Researcher: A tyrosine on a helix near the N-terminus is the landmark of this site. The target is a bacterial ArsR family transcriptional regulator, and the binder is a 66-residue minibinder with two helices.

Target sequence: MELDKLYKCLCDLQRLRILNLLKHGPLCVCHLQEILDETQVKTSKQLQYMKKLGFVSASREGIWMVYSLPAPSHPLLLANLSCLLDNTEEYPCFAEDLKKRSAILQRFADNRAECPQVVYQSSG

Starting binder: GKSDEETLEEVIREKRARRAKVRKELKKSGSKKEKAKLRKELRELSFMIRLASRFLRFLKRWRAAQ

The predicted pose of the binder on its target:
């Protein structure tokens, strides 16, 4: 992990939204694109950048590319994300992101063929 | 490259400059749709300025504890 670039990564709203979503469990790129309401190209570019720096991990499940926080995550990354969670009421987009995440996971619990197993199981 | 403190200070400075520009644009704007977009950006900038400031204080405390 390129720790000297941590704050450059954290001081971007789009990347903070991604990190907050992944703190709650893994998601595939199509789920992230839908929640963030961004183009697939832009979403993929952000994820590739964050993966290169070591702030997210990627794995393949069938046709799905699944992203998650690294395991284990560096303590400084986790401490700063906890700081973000303590203040999400100050900016409602994070709460809206988590509502969309829950709706997507519920939709795919009802249609398991459209959800990677690791995403469905981690959400409970 | 830049130290973490220099990075955070630059982010704060840049976001404050953009926030001042957005405030001026908001006063000139006539349309409800454009005003709503500018108000959304203003909230985002204000949040990011506060968050970067908290990161800077946290980093200073963490380094002092090392």

Modeller: Every structure and binding effect here is computed, so none should be taken as an experimental finding. Each trial changes the binder and is compared with the parent sequence, meaning the best design up to that point.

Researcher: I'm worried p.Phe55Ser might wreck binding. Should I be?

Modeller: Yes, binding is predicted to worsen. Phe55, on the binder's second helix, rests against target Tyr7, Leu10 and Asn80. With serine, the binder cannot be placed reliably. A small polar side chain probably cannot replace the ring's hydrophobic surface.

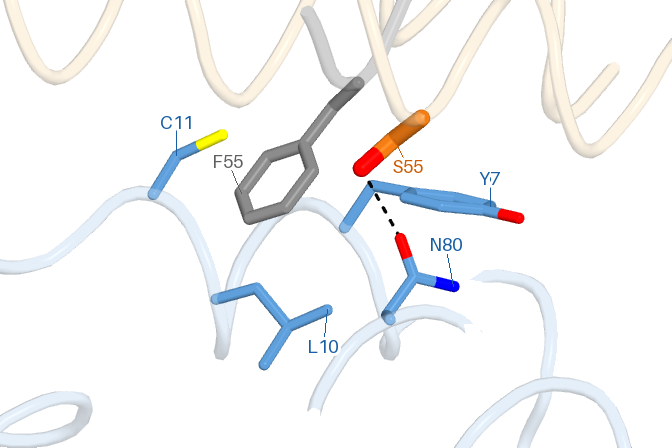
The p.Phe55Ser change, with the old side chain gray, the new one orange, and target Tyr7, Leu10, Cys11 and Asn80 blue. Throughout, dashed lines are the polar contacts of just the one model drawn; the text goes by what most predictions agree on, which may be fewer bonds.

Researcher: I'd welcome your opinion on whether p.Leu8Trp pushes affinity up or down.

Modeller: Down, by prediction. Leu8, on the binder's first helix, lies against target Tyr7, and tryptophan leaves the binding arrangement uncertain. The indole may be too bulky for that space.

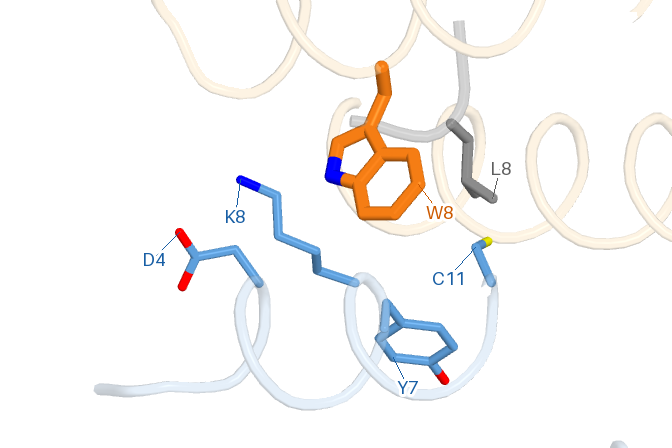
The p.Leu8Trp change beside target Asp4, Tyr7, Lys8 and Cys11.

Researcher: Categorise p.Met48Val: affinity-enhancing, affinity-reducing or affinity-neutral.

Modeller: Affinity-reducing, as modelled. Met48, on the binder's second helix, reaches target Cys11, Asp12, Leu13 and Leu16. The valine variant gives no dependable complex. Valine is shorter and beta-branched, so it plausibly lacks the reach and suits the helix less well.

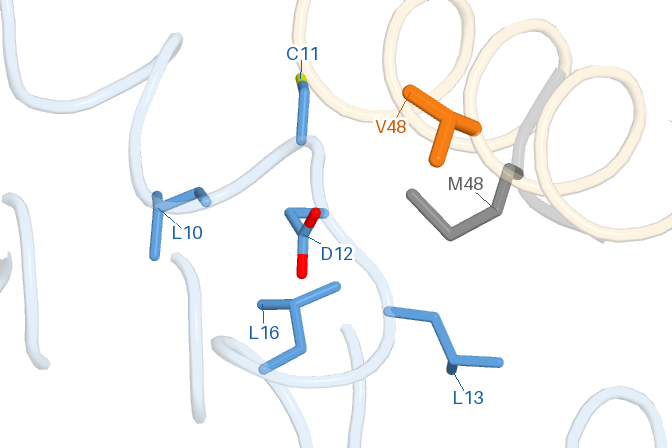
The p.Met48Val change beside target Cys11, Asp12, Leu13 and Leu16.

Researcher: Judge the p.Glu44Ala variant: does binding drop?

Modeller: Yes, predicted binding drops. Glu44, on the binder's second helix, touches target Leu13 and Tyr91 and hydrogen-bonds to that tyrosine. With alanine the binder's position is unresolved, perhaps because both the carboxylate and most of the side chain's length are gone. The starting design remains the parent sequence.

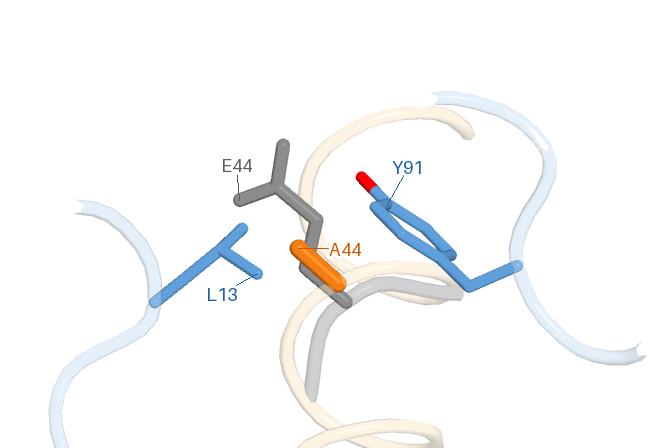
The p.Glu44Ala variant laid onto the earlier design's pose, beside target Leu13 and Tyr91.

Researcher: Should I worry that p.Asp4Ala might wreck binding?

Modeller: No, it is predicted to enhance binding greatly, and it joins the parent sequence. Binder Asp4, early in the first helix, meets target Tyr7, whereas alanine meets Leu3 too. Binder Thr7 also gains contact with the target's own Asp4, while binder Arg54 loses target Cys83. Removing a charge beside a hydrophobic patch is the likely benefit.

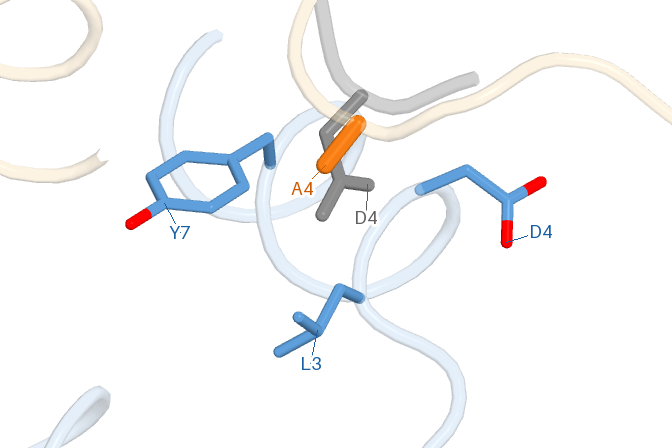
The p.Asp4Ala change beside target Leu3, Asp4 and Tyr7.

Researcher: Does p.Ala4Val push affinity up or down?

Modeller: Sharply down, in the prediction. Valine touches target Leu3 and Tyr7 just as alanine does, so the contacts don't explain the loss. Its branching may crowd the site or weaken the start of the helix.

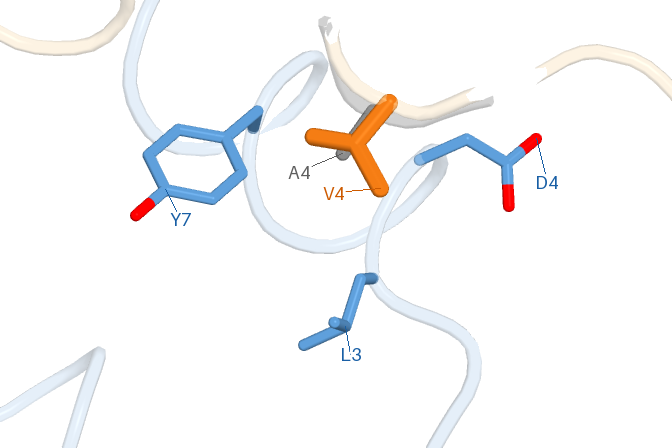
The p.Ala4Val change beside target Leu3, Asp4 and Tyr7.

Researcher: How would you categorise p.Ala52Phe?

Modeller: As affinity-enhancing in the model, so it is carried forward. Ala52, on the binder's second helix, only grazes target Cys11, while phenylalanine settles against it, probably filling spare hydrophobic space. The surroundings shift too. Binder Ala4 gains a backbone hydrogen bond to target Asp4, and binder Leu8 and Leu51 reach target Cys11 and Cys83 respectively. Binder Thr7 leaves target Asp4 and Lys8, and binder Met48 leaves Cys11.

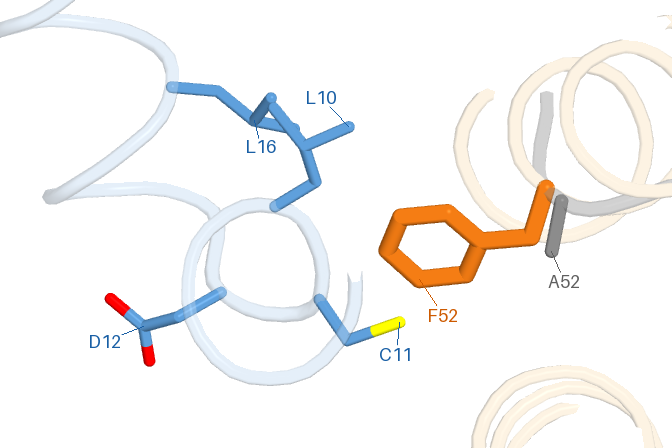
The p.Ala52Phe change beside target Leu10, Cys11, Asp12 and Leu16.

Researcher: Judge p.Phe47Val: does binding drop?

Modeller: Yes, computed binding drops steeply. Phe47, on the binder's second helix, sits against target Tyr91 and Phe94, and valine keeps only Tyr91. Binder Glu44 also loses Tyr91, hydrogen bond included. Binder Leu51 trades target Cys83 for Phe94, and binder Phe58 gains target Leu76, but this aromatic corner seems to need the larger ring.

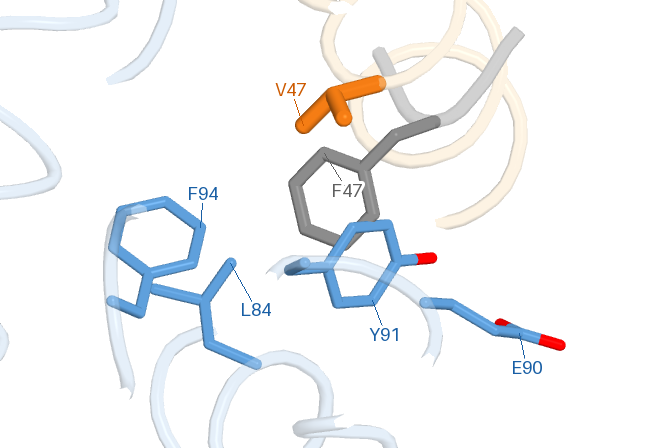
The p.Phe47Val change beside target Leu84, Glu90, Tyr91 and Phe94.

Researcher: I'm worried about p.Leu8Thr. Should I be?

Modeller: Yes, binding is predicted to worsen greatly. Binder Leu8 now touches target Tyr7 and Cys11, and with threonine no trustworthy arrangement emerges. A hydroxyl on a beta-branched side chain may suit neither this nonpolar spot nor the helix.

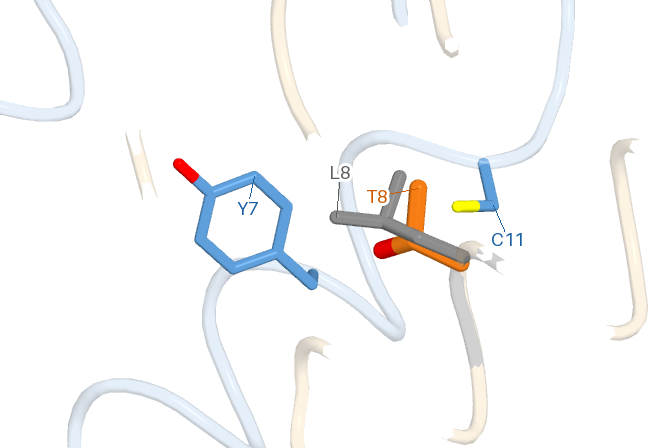
The p.Leu8Thr variant laid onto the earlier design's pose, beside target Tyr7 and Cys11.

Researcher: Which way does p.Phe55Thr move affinity, in your opinion?

Modeller: Far down, as predicted by the model. In this parent sequence, binder Phe55 nestles among target Tyr7, Leu10, Leu16 and Asn80. Threonine, like serine, leaves the docking uncertain, presumably being too small and polar for that hollow.

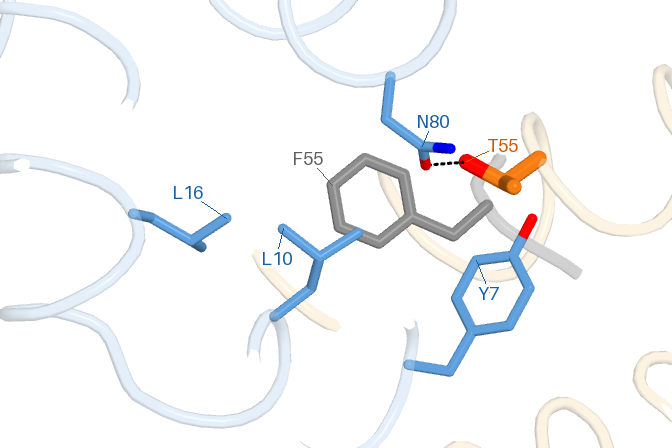
The p.Phe55Thr change beside target Tyr7, Leu10, Leu16 and Asn80.

Researcher: Is p.Phe55Gln affinity-enhancing, reducing or neutral?

Modeller: Strongly affinity-reducing, by prediction. Glutamine gives up the ring's partners and touches target Leu84 instead, while binder Glu44 loses target Leu13 and Tyr91, along with its hydrogen bond. A longer polar side chain is apparently no substitute for the ring either.

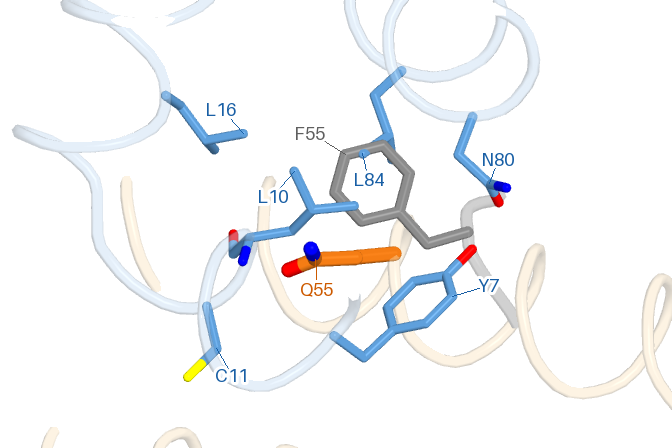
The p.Phe55Gln change beside target Tyr7, Leu10, Leu16, Asn80 and Leu84.

Researcher: Judge the p.Phe58Arg variant: does binding drop?

Modeller: No, predicted binding climbs, and the change enters the parent sequence. Phe58, on the binder's second helix, lies against target Ala79, Asn80 and Cys83. Arginine runs along Leu76 and Ala79 and hydrogen-bonds to Asn80, though binder Leu51 loses Cys83. Its aliphatic stem and polar tip plausibly match this mixed surface better.

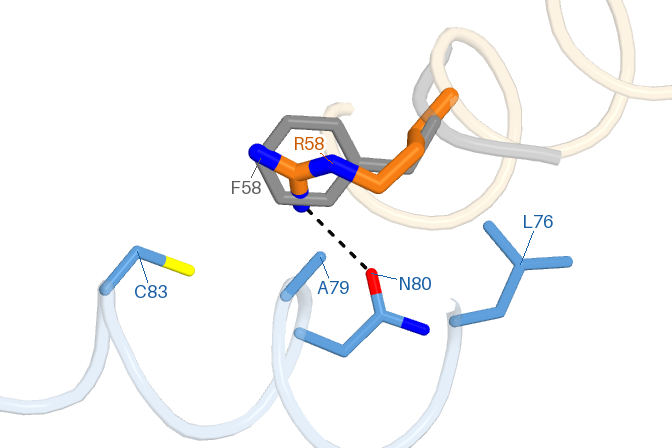
The p.Phe58Arg change beside target Leu76, Ala79, Asn80 and Cys83.

Researcher: Might p.Arg54Tyr wreck binding?

Modeller: Yes, binding is expected to be much weaker. Arg54, on the binder's second helix, now touches target Cys83 and forms a salt bridge with Asp86, whereas tyrosine makes no lasting contact. Binder Arg58 and Trp62 lose target Leu76 and Pro75 respectively, while new contacts form around target Leu3 and Asp4. The missing charge pair is a likely cause.

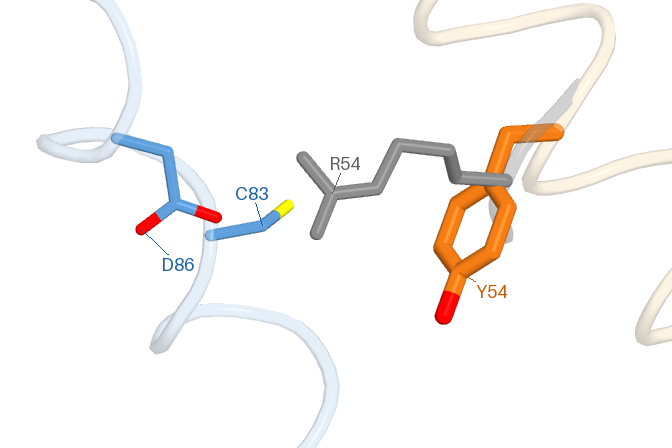
The p.Arg54Tyr change beside target Cys83 and Asp86.

Researcher: I'd welcome your view on p.Thr7Tyr: affinity up or down?

Modeller: Neither, the prediction suggests, so threonine stays. On the binder's first helix, Thr7 touches target Cys11, and tyrosine adds the target's Tyr7 and Lys8. Binder Phe47 and Arg58 gain packing too, but binder Leu8 loses Cys11, and binder Phe52 and Phe55 lose target Leu16. The gains and losses may cancel.

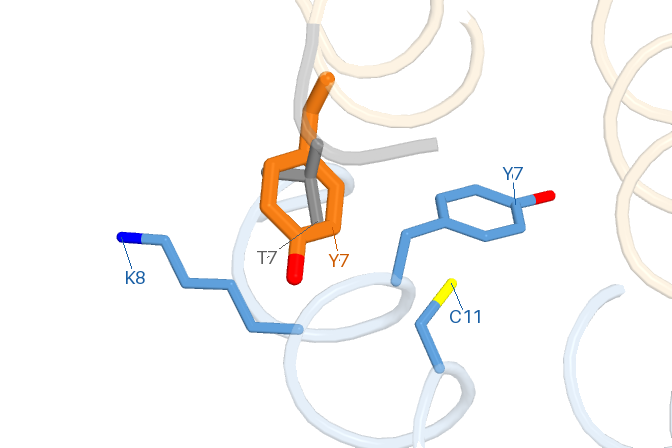
The p.Thr7Tyr change beside target Tyr7, Lys8 and Cys11.

Researcher: Categorise p.Lys21Glu for me.

Modeller: Affinity-neutral in the model, and not kept. At this position on the binder's first helix, neither residue holds a contact with the target, which probably explains why reversing the charge matters so little.

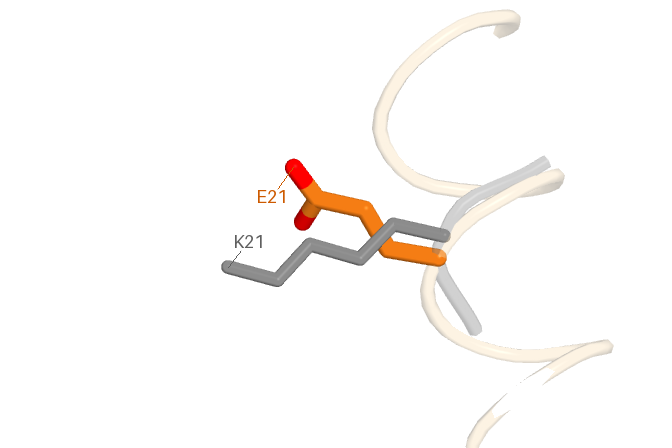
The p.Lys21Glu change, with no target residue near enough to be drawn.

Researcher: Does binding drop with p.Ser3Thr?

Modeller: No, predicted binding holds steady, and the parent sequence stands. Serine and threonine alike only brush target Asp4 from a binder loop, so the extra methyl group seems to have little to engage.

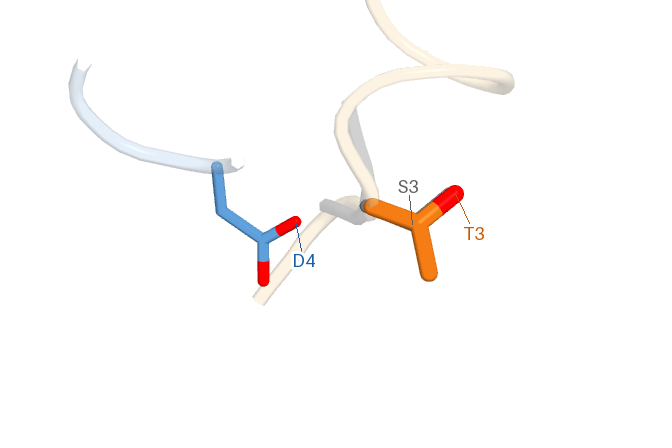
The p.Ser3Thr change beside target Asp4.

Researcher: I'm worried p.Arg58Ser might harm binding. Should I be?

Modeller: Yes, binding is predicted to worsen. Binder Arg58 lies along target Leu76 and Ala79 and hydrogen-bonds to Asn80, while serine only skims Leu76 and Asn80. Binder Phe52 also loses target Leu16. Polarity without length appears insufficient here.

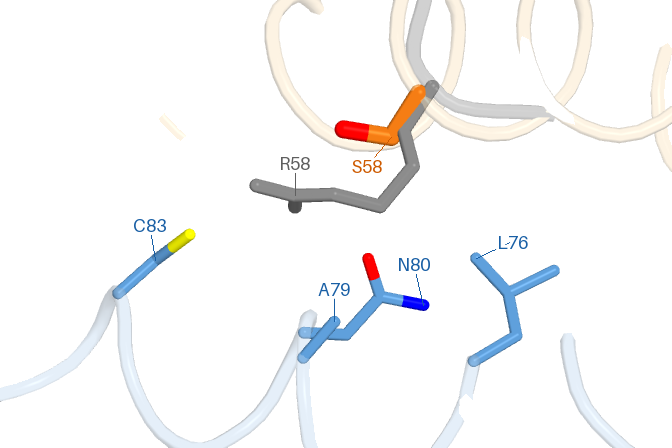
The p.Arg58Ser change beside target Leu76, Ala79, Asn80 and Cys83.

Researcher: Would you say p.Leu8Ala pushes affinity up or down?

Modeller: Neither direction, as modelled, so leucine stays. Alanine keeps target Tyr7 but loses Cys11, which binder Met48 now touches and whose backbone hydrogen-bonds to binder Lys15. Binder Thr7 gains target Asp4 as binder Ala4 loses its hydrogen bond there, and binder Phe52 and Phe55 leave target Leu16. Since a smaller residue is tolerated, threonine's trouble is more likely its polarity or branching.

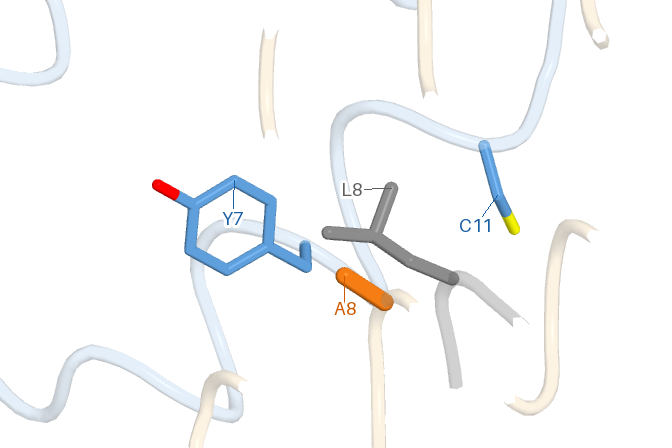
The p.Leu8Ala change beside target Tyr7 and Cys11.

Researcher: Categorise p.Arg54Phe: enhancing, reducing or neutral.

Modeller: Strongly affinity-reducing, by prediction. Phenylalanine loses the salt bridge to target Asp86 and scarcely reaches Cys83. As with tyrosine, binder Arg58 and Trp62 lose target Leu76 and Pro75. Both rings fare poorly, which suggests that this position needs arginine's charge or flexible reach.

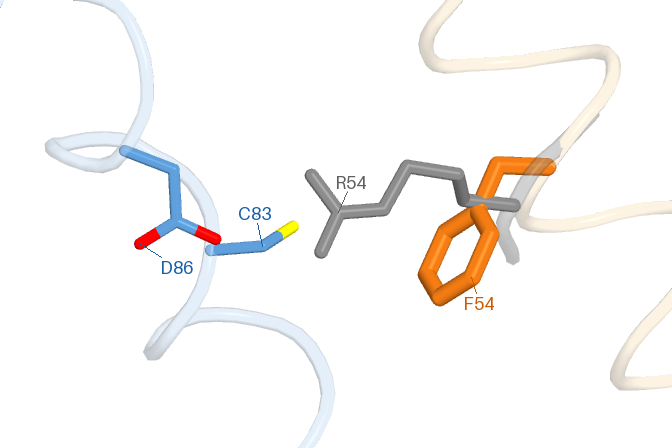
The p.Arg54Phe change beside target Cys83 and Asp86.

Researcher: Which design comes out best overall?

Modeller: The one carrying p.Asp4Ala + p.Ala52Phe + p.Phe58Arg. It is predicted to bind far better than the start, and its interface is modelled with confidence.

Final binder: GKSAEETLEEVIREKRARRAKVRKELKKSGSKKEKAKLRKELRELSFMIRLFSRFLRRLKRWRAAQ

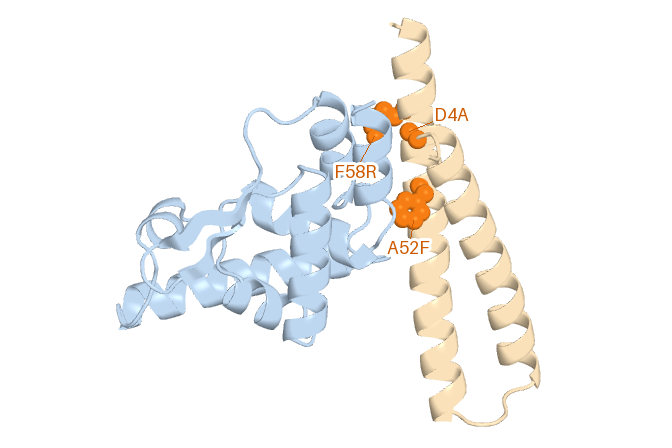
The whole final complex, with the target pale blue, the binder pale orange, and the side chains from p.Asp4Ala + p.Ala52Phe + p.Phe58Arg as orange spheres.

Researcher: So what does this target want from a binder?

Modeller: The predictions favor a hydrophobic centre supplied mostly by the binder's second helix. That means Phe55 against target Tyr7, Leu10, Leu16 and Asn80, Phe52 against target Cys11 and Leu16, and Phe47 against target Tyr91 and Phe94. Around those rings they favor long side chains: Met48 beside target Leu13, Glu44 beside target Leu13 and Tyr91, Arg54 paired with target Asp86, and Arg58 hydrogen-bonded to target Asn80. Binder Val11, Leu51, Leu59 and Trp62 also make contact, but their preferences are untested.

On the first helix, facing target Tyr7, the predictions favor alanine at position 4 and leucine or alanine at 8. The changes tried at binder positions 3, 7 and 21 make little difference. The predictions argue against polar replacements at 55, aromatic rings at 54, short side chains at 44, 47, 48 and 58, aspartate or valine at 4, and tryptophan or threonine at 8.